Researcher: The target is a biotin/lipoyl-binding carrier protein from Actinomycetes: MPGRRGSPSQAPPHRHLTGGRTGGAPVAEEVRAEMVANVWKVVAAQGDTVDDGDVLVILESMKMEIPVVVETAGTVTELRVGEGDVVQEGDVIAVID

The starting design is an 88-residue helical minibinder: DEEEEAEFLLKLLKIILKNGDPDKAEIVKPLIKILKSAIAANKANKGKRSKKIERYIRQILRNIYKKLAEIFSEKELDKFWKKVEAEQ

This is the structural model for those sequences.
């Protein structure tokens, strides 16, 4: 790819005020599809303990494999999709608590 | 690295959406959504440095560039690219 310069070496963090985990009280995370996609693979199972960055499912859209990851560590209390399902933008894929 | 490339590509796609042909905008909109999802996965991966996640991100970037090259001429892409550079 072209080696264009002028890119910042760091970006300031932007925190969206979505739920975050604190040390005293778990907060459930609803992991939602951000676009229409097919569920290509289901990597996590209901009951699994997952860490930040673990892959839950891999979606397929426009011939691209798109990993959907956990943002907050916890337990997969619900898994609402199976392999071969079609998801719409906003559909809940999993709940992490 | 992939984060820097993804952010530049997102800027390019947004400029194409705002300044491009409405017919092509419908093709670009889902590409923007895919890239945003990839950026979120990449941000969550910062502490883990998973090579699998990095590979998924590179695949997405490559395929988006490929789709843009199928949709737009080199002249059109250069025009949009210059607008991205002007906004930096």
């Amino acid at each position: 790819m072209p080696g264009r310069r002028g890119s910042p070496s760091q970006a300031p963090p932007h925190r969206h005020l979505t739920g975050g985990r604190t040390g005293g009280a778990p907060v459930a995370e609803e992991v939602r599809a951000e676009m229409v996609a097919n569920v290509w693979k289901v990597v996590a199972a209901q009951g699994d303990t997952v860490d930040d960055g673990d892959v839950l499912v891999i979606l397929e859209s426009m011939k691209m494999e798109i990993p959907v990851v956990v943002e907050t560590a916890g337990t997969v209390t619900e898994l609402r999709v199976g392999e071969g399902d079609v998801v719409q933008e906003g559909d809940v894929i999993a709940v992490i608590d | 690295d992939e984060e820097e490339e993804a952010e530049f590509l997102l800027k390019l796609l947004k400029i194409i959406l705002k300044n491009g042909d409405p017919d092509k905008a419908e093709i670009v909109k889902p590409l923007i959504k895919i890239l945003k999802s990839a950026i979120a996965a990449n941000k969550a991966n910062k502490g883990k440095r998973s090579k699998k996640i990095e590979r998924y991100i590179r695949q997405i970037l490559r395929n988006i560039y490929k789709k843009l090259a199928e949709i737009f001429s080199e002249k059109e892409l250069d025009k949009f690219w210059k607008k991205v550079e002007a906004e930096q």

Where do they meet?

Modeller: Binder helices 2 and 3 cover a largely hydrophobic patch formed by the target's Met35, Met62, Met64, Ile66, Pro67 and Val69, with acidic residues nearby. All structures and outcomes here are computed, with binding predicted from a model's interface score rather than measured.

Researcher: Take the starting design as the reference. What if we change the binder's isoleucine 53 to threonine, tyrosine 56 to asparagine and tyrosine 65 to proline?

Modeller: That variant scores below the reference. Tyr56 spans target Ile58, Glu65 and Pro67, whereas asparagine reaches only Pro67, which Thr53 no longer contacts. Proline may also strain helix 3.

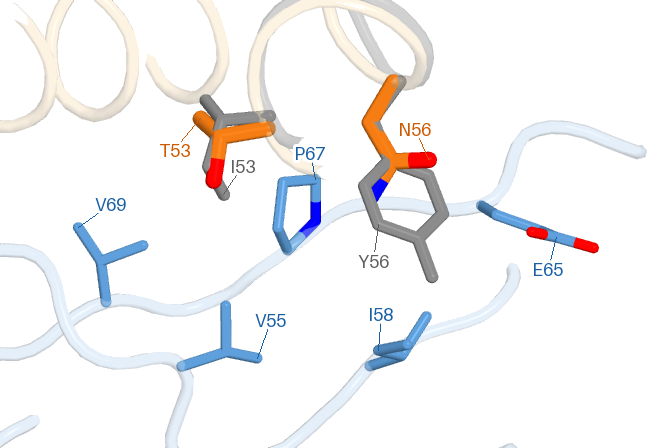
Tyrosine 56 to asparagine and isoleucine 53 to threonine near target Ile58, Glu65 and Pro67, with old side chains gray, new ones orange and target residues blue. Throughout, dashed lines are the polar contacts of just the one model drawn; a bond that most other predictions lack is treated as absent in the text.

Researcher: Serine 37 to threonine, asparagine 63 to lysine and tryptophan 81 to isoleucine?

Modeller: Far inferior by the score, with no reliable placement on the target. In the reference, Ser37 grazes target Glu34 and Met35, Asn63 meets target Met64, and Trp81 has no lasting contact. The cause is unclear.

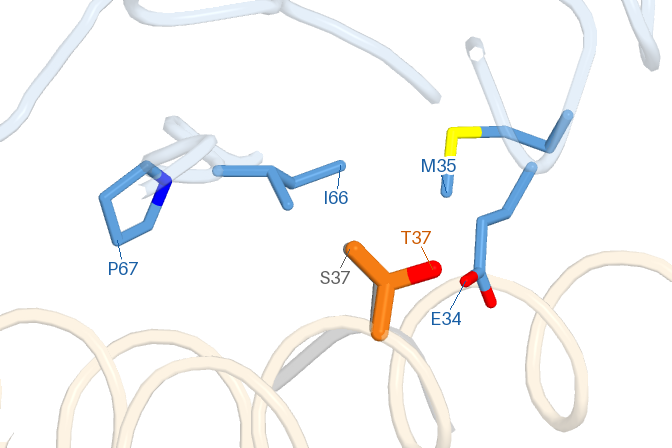
Serine 37 to threonine, overlaid on the earlier pose, near target Glu34, Met35 and Ile66.

Researcher: Isoleucine 34 to leucine and tyrosine 56 to serine?

Modeller: The pair is predicted to be very harmful, and the binding mode becomes uncertain. Ile34 nestles among target Ser61, Met62, Met64 and Ile66. Leucine branches differently and serine lacks tyrosine's ring, so either could loosen the fit.

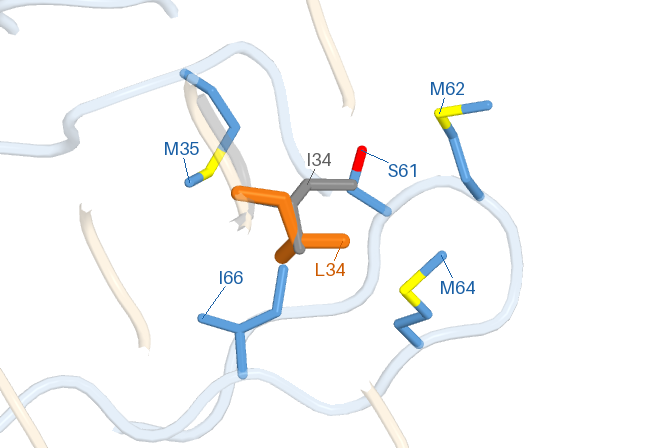
Isoleucine 34 to leucine, overlaid on the earlier pose, among target Met62, Met64 and Ile66.

Researcher: Isoleucine 27 to threonine, lysine 48 to valine and glutamine 88 to methionine?

Modeller: This scores far below the reference, without a dependable pose. Valine cannot replace Lys48's salt bridge to target Asp54, a possible cause. Ile27 only brushes target Met62, and Gln88 lies outside the interface.

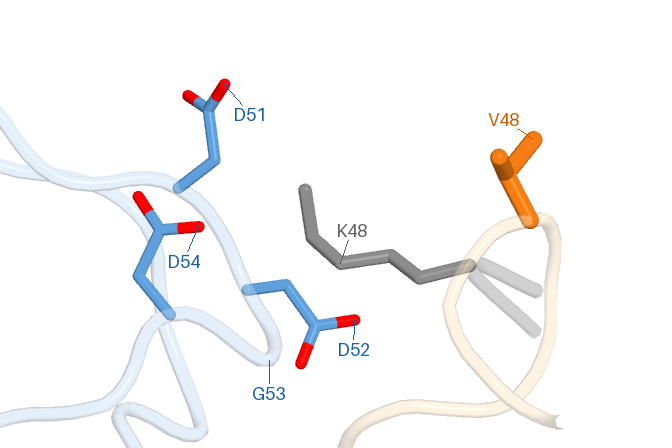
Lysine 48 to valine, overlaid on the earlier pose, beside target Gly53 and Asp54.

Researcher: Proline 30 to glutamine and tryptophan 81 to isoleucine?

Modeller: This variant is predicted to bind much more tightly and becomes the reference. Pro30 simply rests against target Met62. Glutamine keeps that contact, reaches target Met35, and hydrogen-bonds to the target's Ser61 and Val36 backbone. That plausibly explains the gain, though the noncontacting Ile81 may contribute.

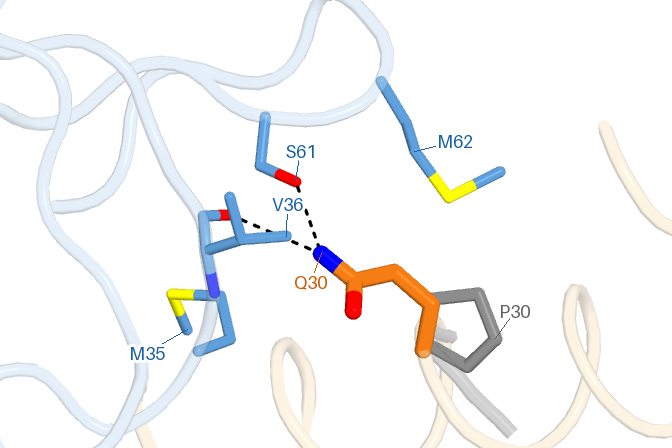
Proline 30 to glutamine beside target Met35, Val36, Ser61 and Met62.

Researcher: Leucine 17 to tryptophan, lysine 18 to glutamate and alanine 40 to arginine?

Modeller: Superior by the score, so all three carry forward into the reference. Ala40 hardly reaches target Glu71, while arginine's long, positive side chain forms salt bridges with target Glu34 and Glu71. Positions 17 and 18 stay off the interface, making those bridges the likeliest, though not isolated, cause.

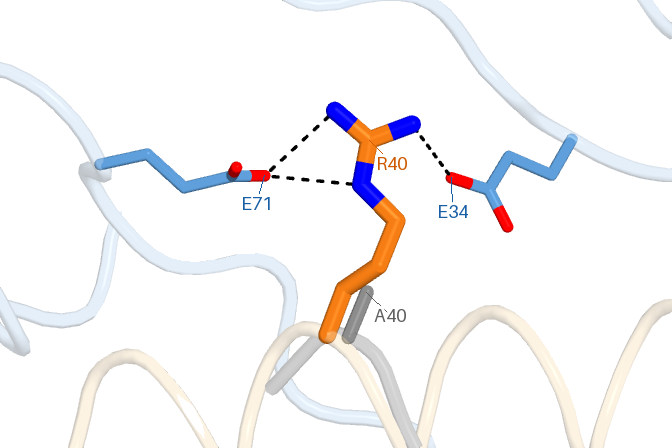
Alanine 40 to arginine near target Glu34 and Glu71.

Researcher: Lysine 33 to alanine, alanine 41 to glutamine and isoleucine 53 to alanine?

Modeller: Predicted binding is much weaker. Position 33 loses its salt bridge to target Glu89, Gln41 only skims target Val69 where alanine sits snugly, and position 53 lets go of target Val55, its partner in the reference.

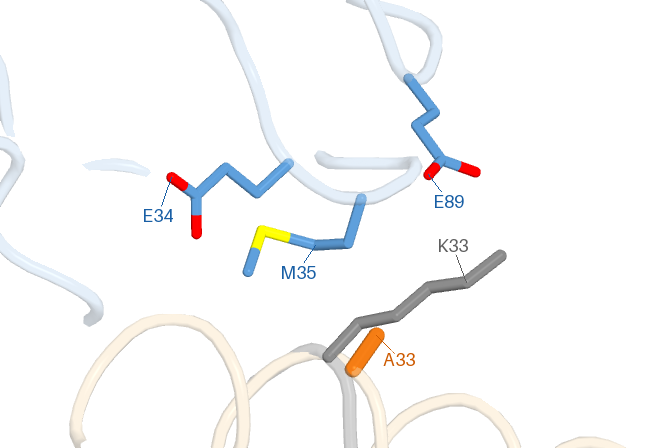
Lysine 33 to alanine near target Met35 and Glu89.

Researcher: Isoleucine 34 to valine, arginine 40 to leucine and asparagine 63 to methionine?

Modeller: Together they are predicted to be very harmful, leaving the pose unresolved. Valine offers less bulk to the target's methionine cluster, and leucine cannot pair with its glutamates. Methionine's effect beside target Met64 is unknown.

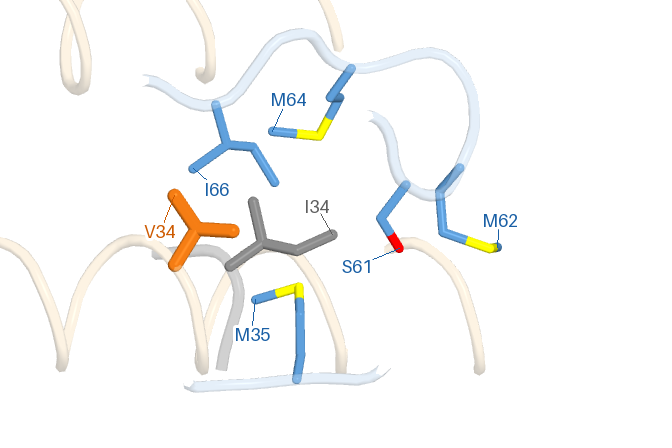
Isoleucine 34 to valine among target Met35, Met62, Met64 and Ile66.

Researcher: Asparagine 19 to tyrosine and proline 22 to glutamate?

Modeller: These are predicted to be harmless, but bring no clear gain, so the reference stays. Neither position holds a contact with the target before or after.

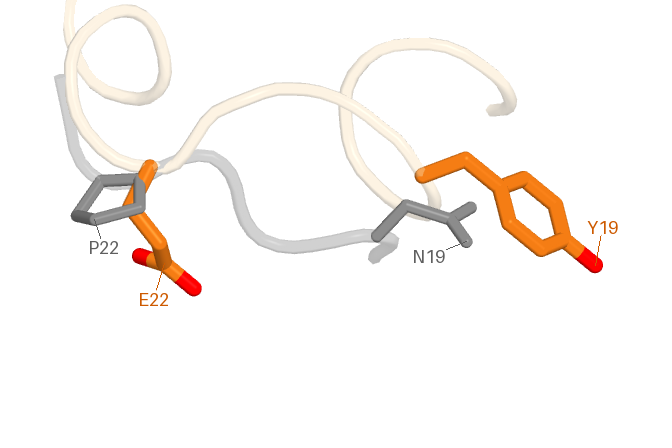
Asparagine 19 to tyrosine and proline 22 to glutamate, with no target residue close enough to draw.

Researcher: Arginine 40 to lysine and lysine 82 to arginine?

Modeller: The variant scores about level with the reference, which stands. Lysine preserves the bridges to target Glu34 and Glu71, suggesting that either long, positive side chain serves. Position 82 remains off the interface.

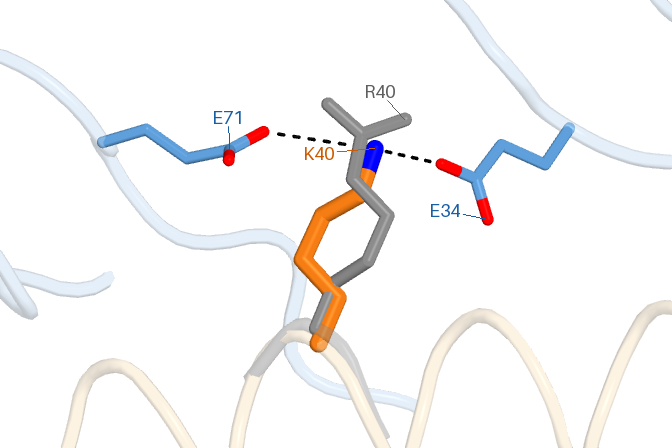
Arginine 40 to lysine near target Glu34 and Glu71.

Researcher: Isoleucine 34 to tryptophan and asparagine 63 to histidine?

Modeller: Far inferior by the score, and no trustworthy complex emerges. Both reference residues touch target Met64. Tryptophan may be too bulky for isoleucine's niche, although histidine could share the blame.

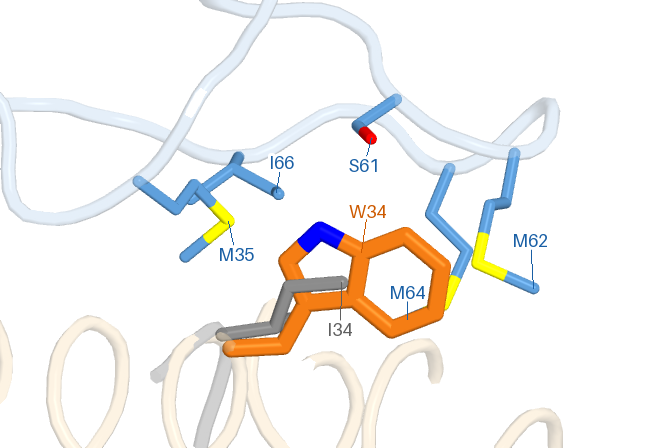
Isoleucine 34 to tryptophan among target Met35, Met62, Met64 and Ile66.

Researcher: Alanine 41 to valine and isoleucine 53 to leucine?

Modeller: The variant is predicted to bind much more weakly. Val41 adds target Pro67 to its Val69 contact, but Leu53 scarcely meets target Val55. Binder Ile34 also loses target Ser61, and Ser37 its backbone hydrogen bond with target Glu34. Extra bulk may be displacing helix 2.

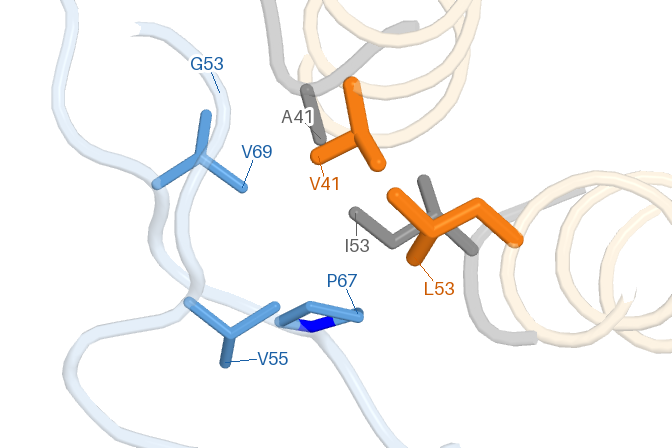
Alanine 41 to valine and isoleucine 53 to leucine near target Val55, Pro67 and Val69.

Researcher: Isoleucine 34 to tyrosine and alanine 41 to phenylalanine?

Modeller: This scores far below the reference. Tyr34 loses target Ser61 and Met62, while Phe41 extends beyond target Val69 to Glu71. The binder shifts, perhaps to accommodate the rings, and its Gln30 hydrogen bonds disappear.

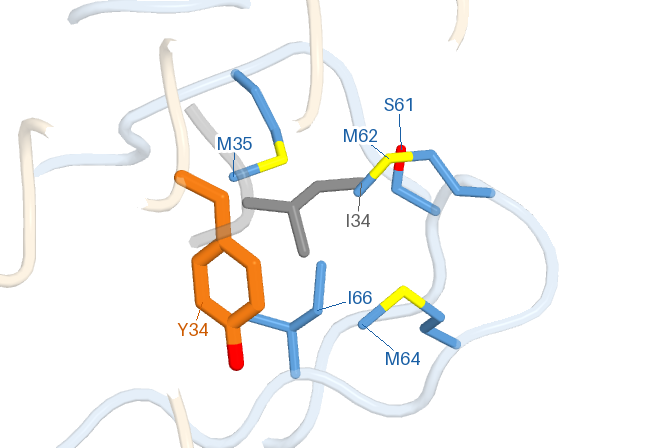
Isoleucine 34 to tyrosine near target Met35, Met64 and Ile66.

Researcher: Isoleucine 34 to alanine, lysine 48 to arginine and tyrosine 56 to histidine?

Modeller: The combination is predicted to be very harmful. Ala34 retains only target Met35, His56 only target Pro67, and binder Gln30 loses its hydrogen bonds. Arg48 still bridges to target Asp54, so the smaller side chains are the likelier problem.

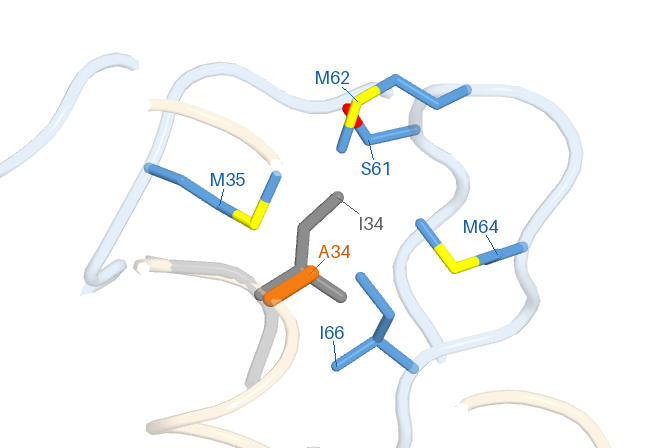
Isoleucine 34 to alanine near target Met35, Met62, Met64 and Ile66.

Researcher: Leucine 31 to phenylalanine, arginine 40 to glutamine and alanine 41 to valine?

Modeller: Much weaker binding is predicted. Phe31 keeps target Met62, but neutral Gln40 trades the salt bridges for a hydrogen bond to target Glu71, and Val41 only grazes target Val69. Binder Gln30 also loses its bond to target Val36.

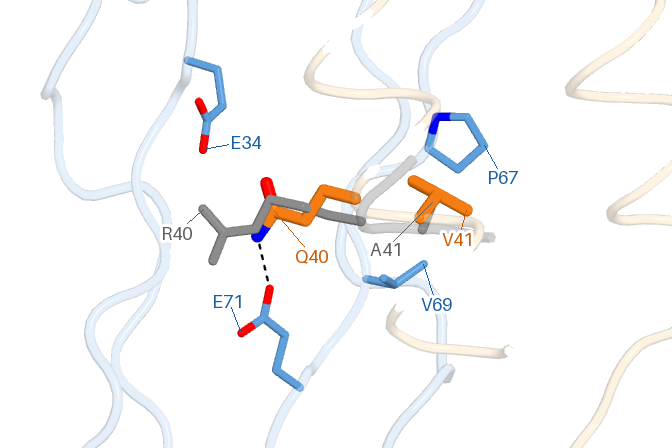
Arginine 40 to glutamine and alanine 41 to valine near target Glu34, Val69 and Glu71.

Researcher: Serine 37 to asparagine and tyrosine 56 to valine?

Modeller: By the score, this is far inferior. Position 37 swaps its hydrogen bond with target Glu34 for one to the target's Pro67 backbone, and leans against target Ile66. Val56 misses target Ile58. Binder Gln30's hydrogen bonds vanish too, suggesting that helix 2 sits differently.

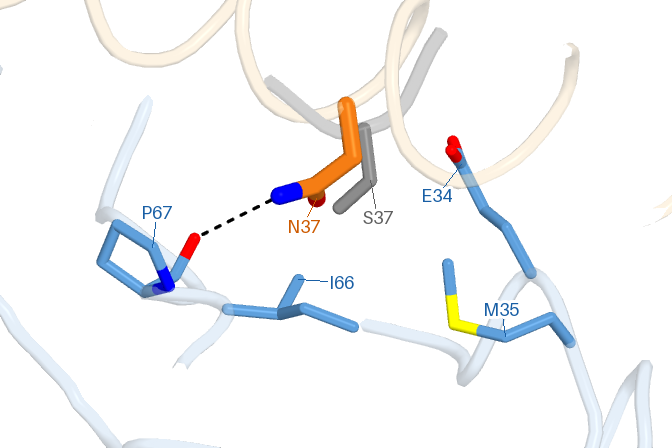
Serine 37 to asparagine near target Glu34, Ile66 and Pro67.

Researcher: Lysine 33 to arginine, tyrosine 56 to lysine and isoleucine 64 to histidine?

Modeller: It scores far below the reference. Arg33 keeps the bridge to target Glu89, and His64 still touches target Met64, though with a more polar side chain. Lys56 gains a bridge to target Glu65 but loses Ile58. The new charge pair may not compensate for lost hydrophobic contact.

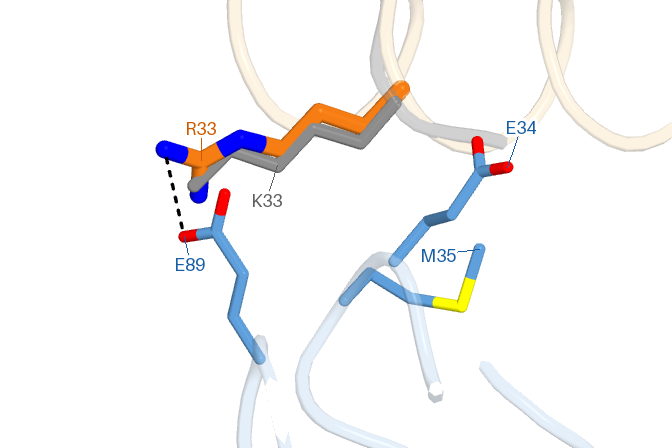
Lysine 33 to arginine near target Met35 and Glu89.

Researcher: Lysine 48 to arginine and asparagine 63 to glutamate?

Modeller: The pair is predicted to be harmless, scoring about the same, and is not kept. Arg48 maintains the bridge to target Asp54 and adds a hydrogen bond to the target's Asp52 backbone. Glu63 still lies against target Met64.

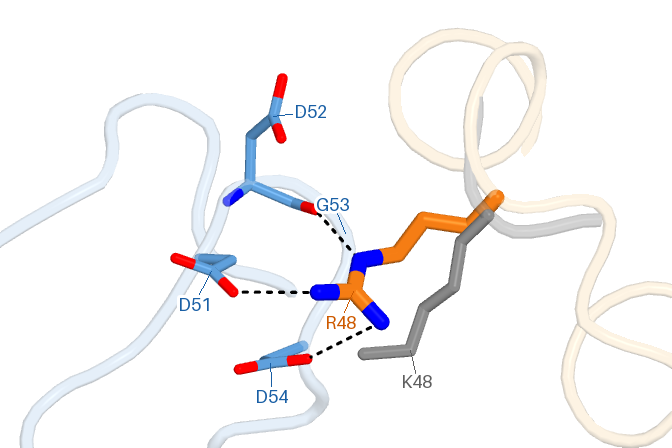
Lysine 48 to arginine beside target Asp52, Gly53 and Asp54.

Researcher: Which design is best overall?

Modeller: The standing reference, which scores far above the start and has a confidently predicted interface. It carries leucine 17 to tryptophan, lysine 18 to glutamate, proline 30 to glutamine, alanine 40 to arginine and tryptophan 81 to isoleucine: DEEEEAEFLLKLLKIIWENGDPDKAEIVKQLIKILKSAIRANKANKGKRSKKIERYIRQILRNIYKKLAEIFSEKELDKFIKKVEAEQ

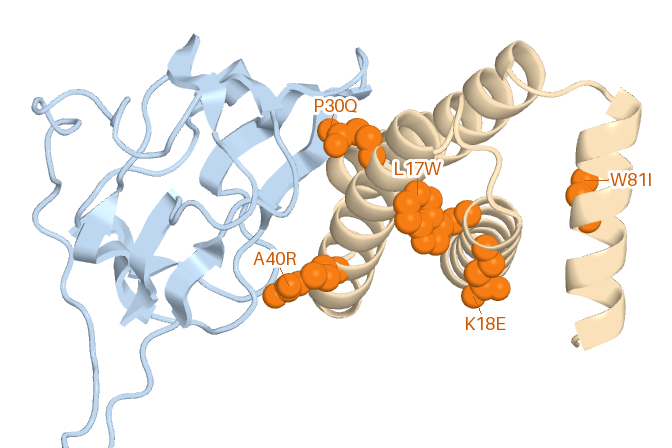
The final complex, with the target pale blue, the binder pale orange and side chains that differ from the start as orange spheres.

Researcher: What does this target want from a binder?

Modeller: The predictions favor a closely fitted hydrophobic centre: binder Ile34 among the target's methionines, Tyr56 across target Ile58, Glu65 and Pro67, and Ile53 against target Val55. Binder Leu31, Ile60 and Ile64 complete that surface.

Around it, they favor Gln30 for hydrogen bonds to target Val36 and Ser61, and positive side chains at binder positions 33, 40 and 48, facing target Glu89, Glu34 with Glu71, and Asp54, respectively. Lysine or arginine appears to suit 40 and 48.

They argue against resizing or reshaping Ile34, replacing Tyr56, enlarging Ser37 or Ala41, and removing those positive charges. Every variant combines changes, so these preferences for individual positions remain inferences.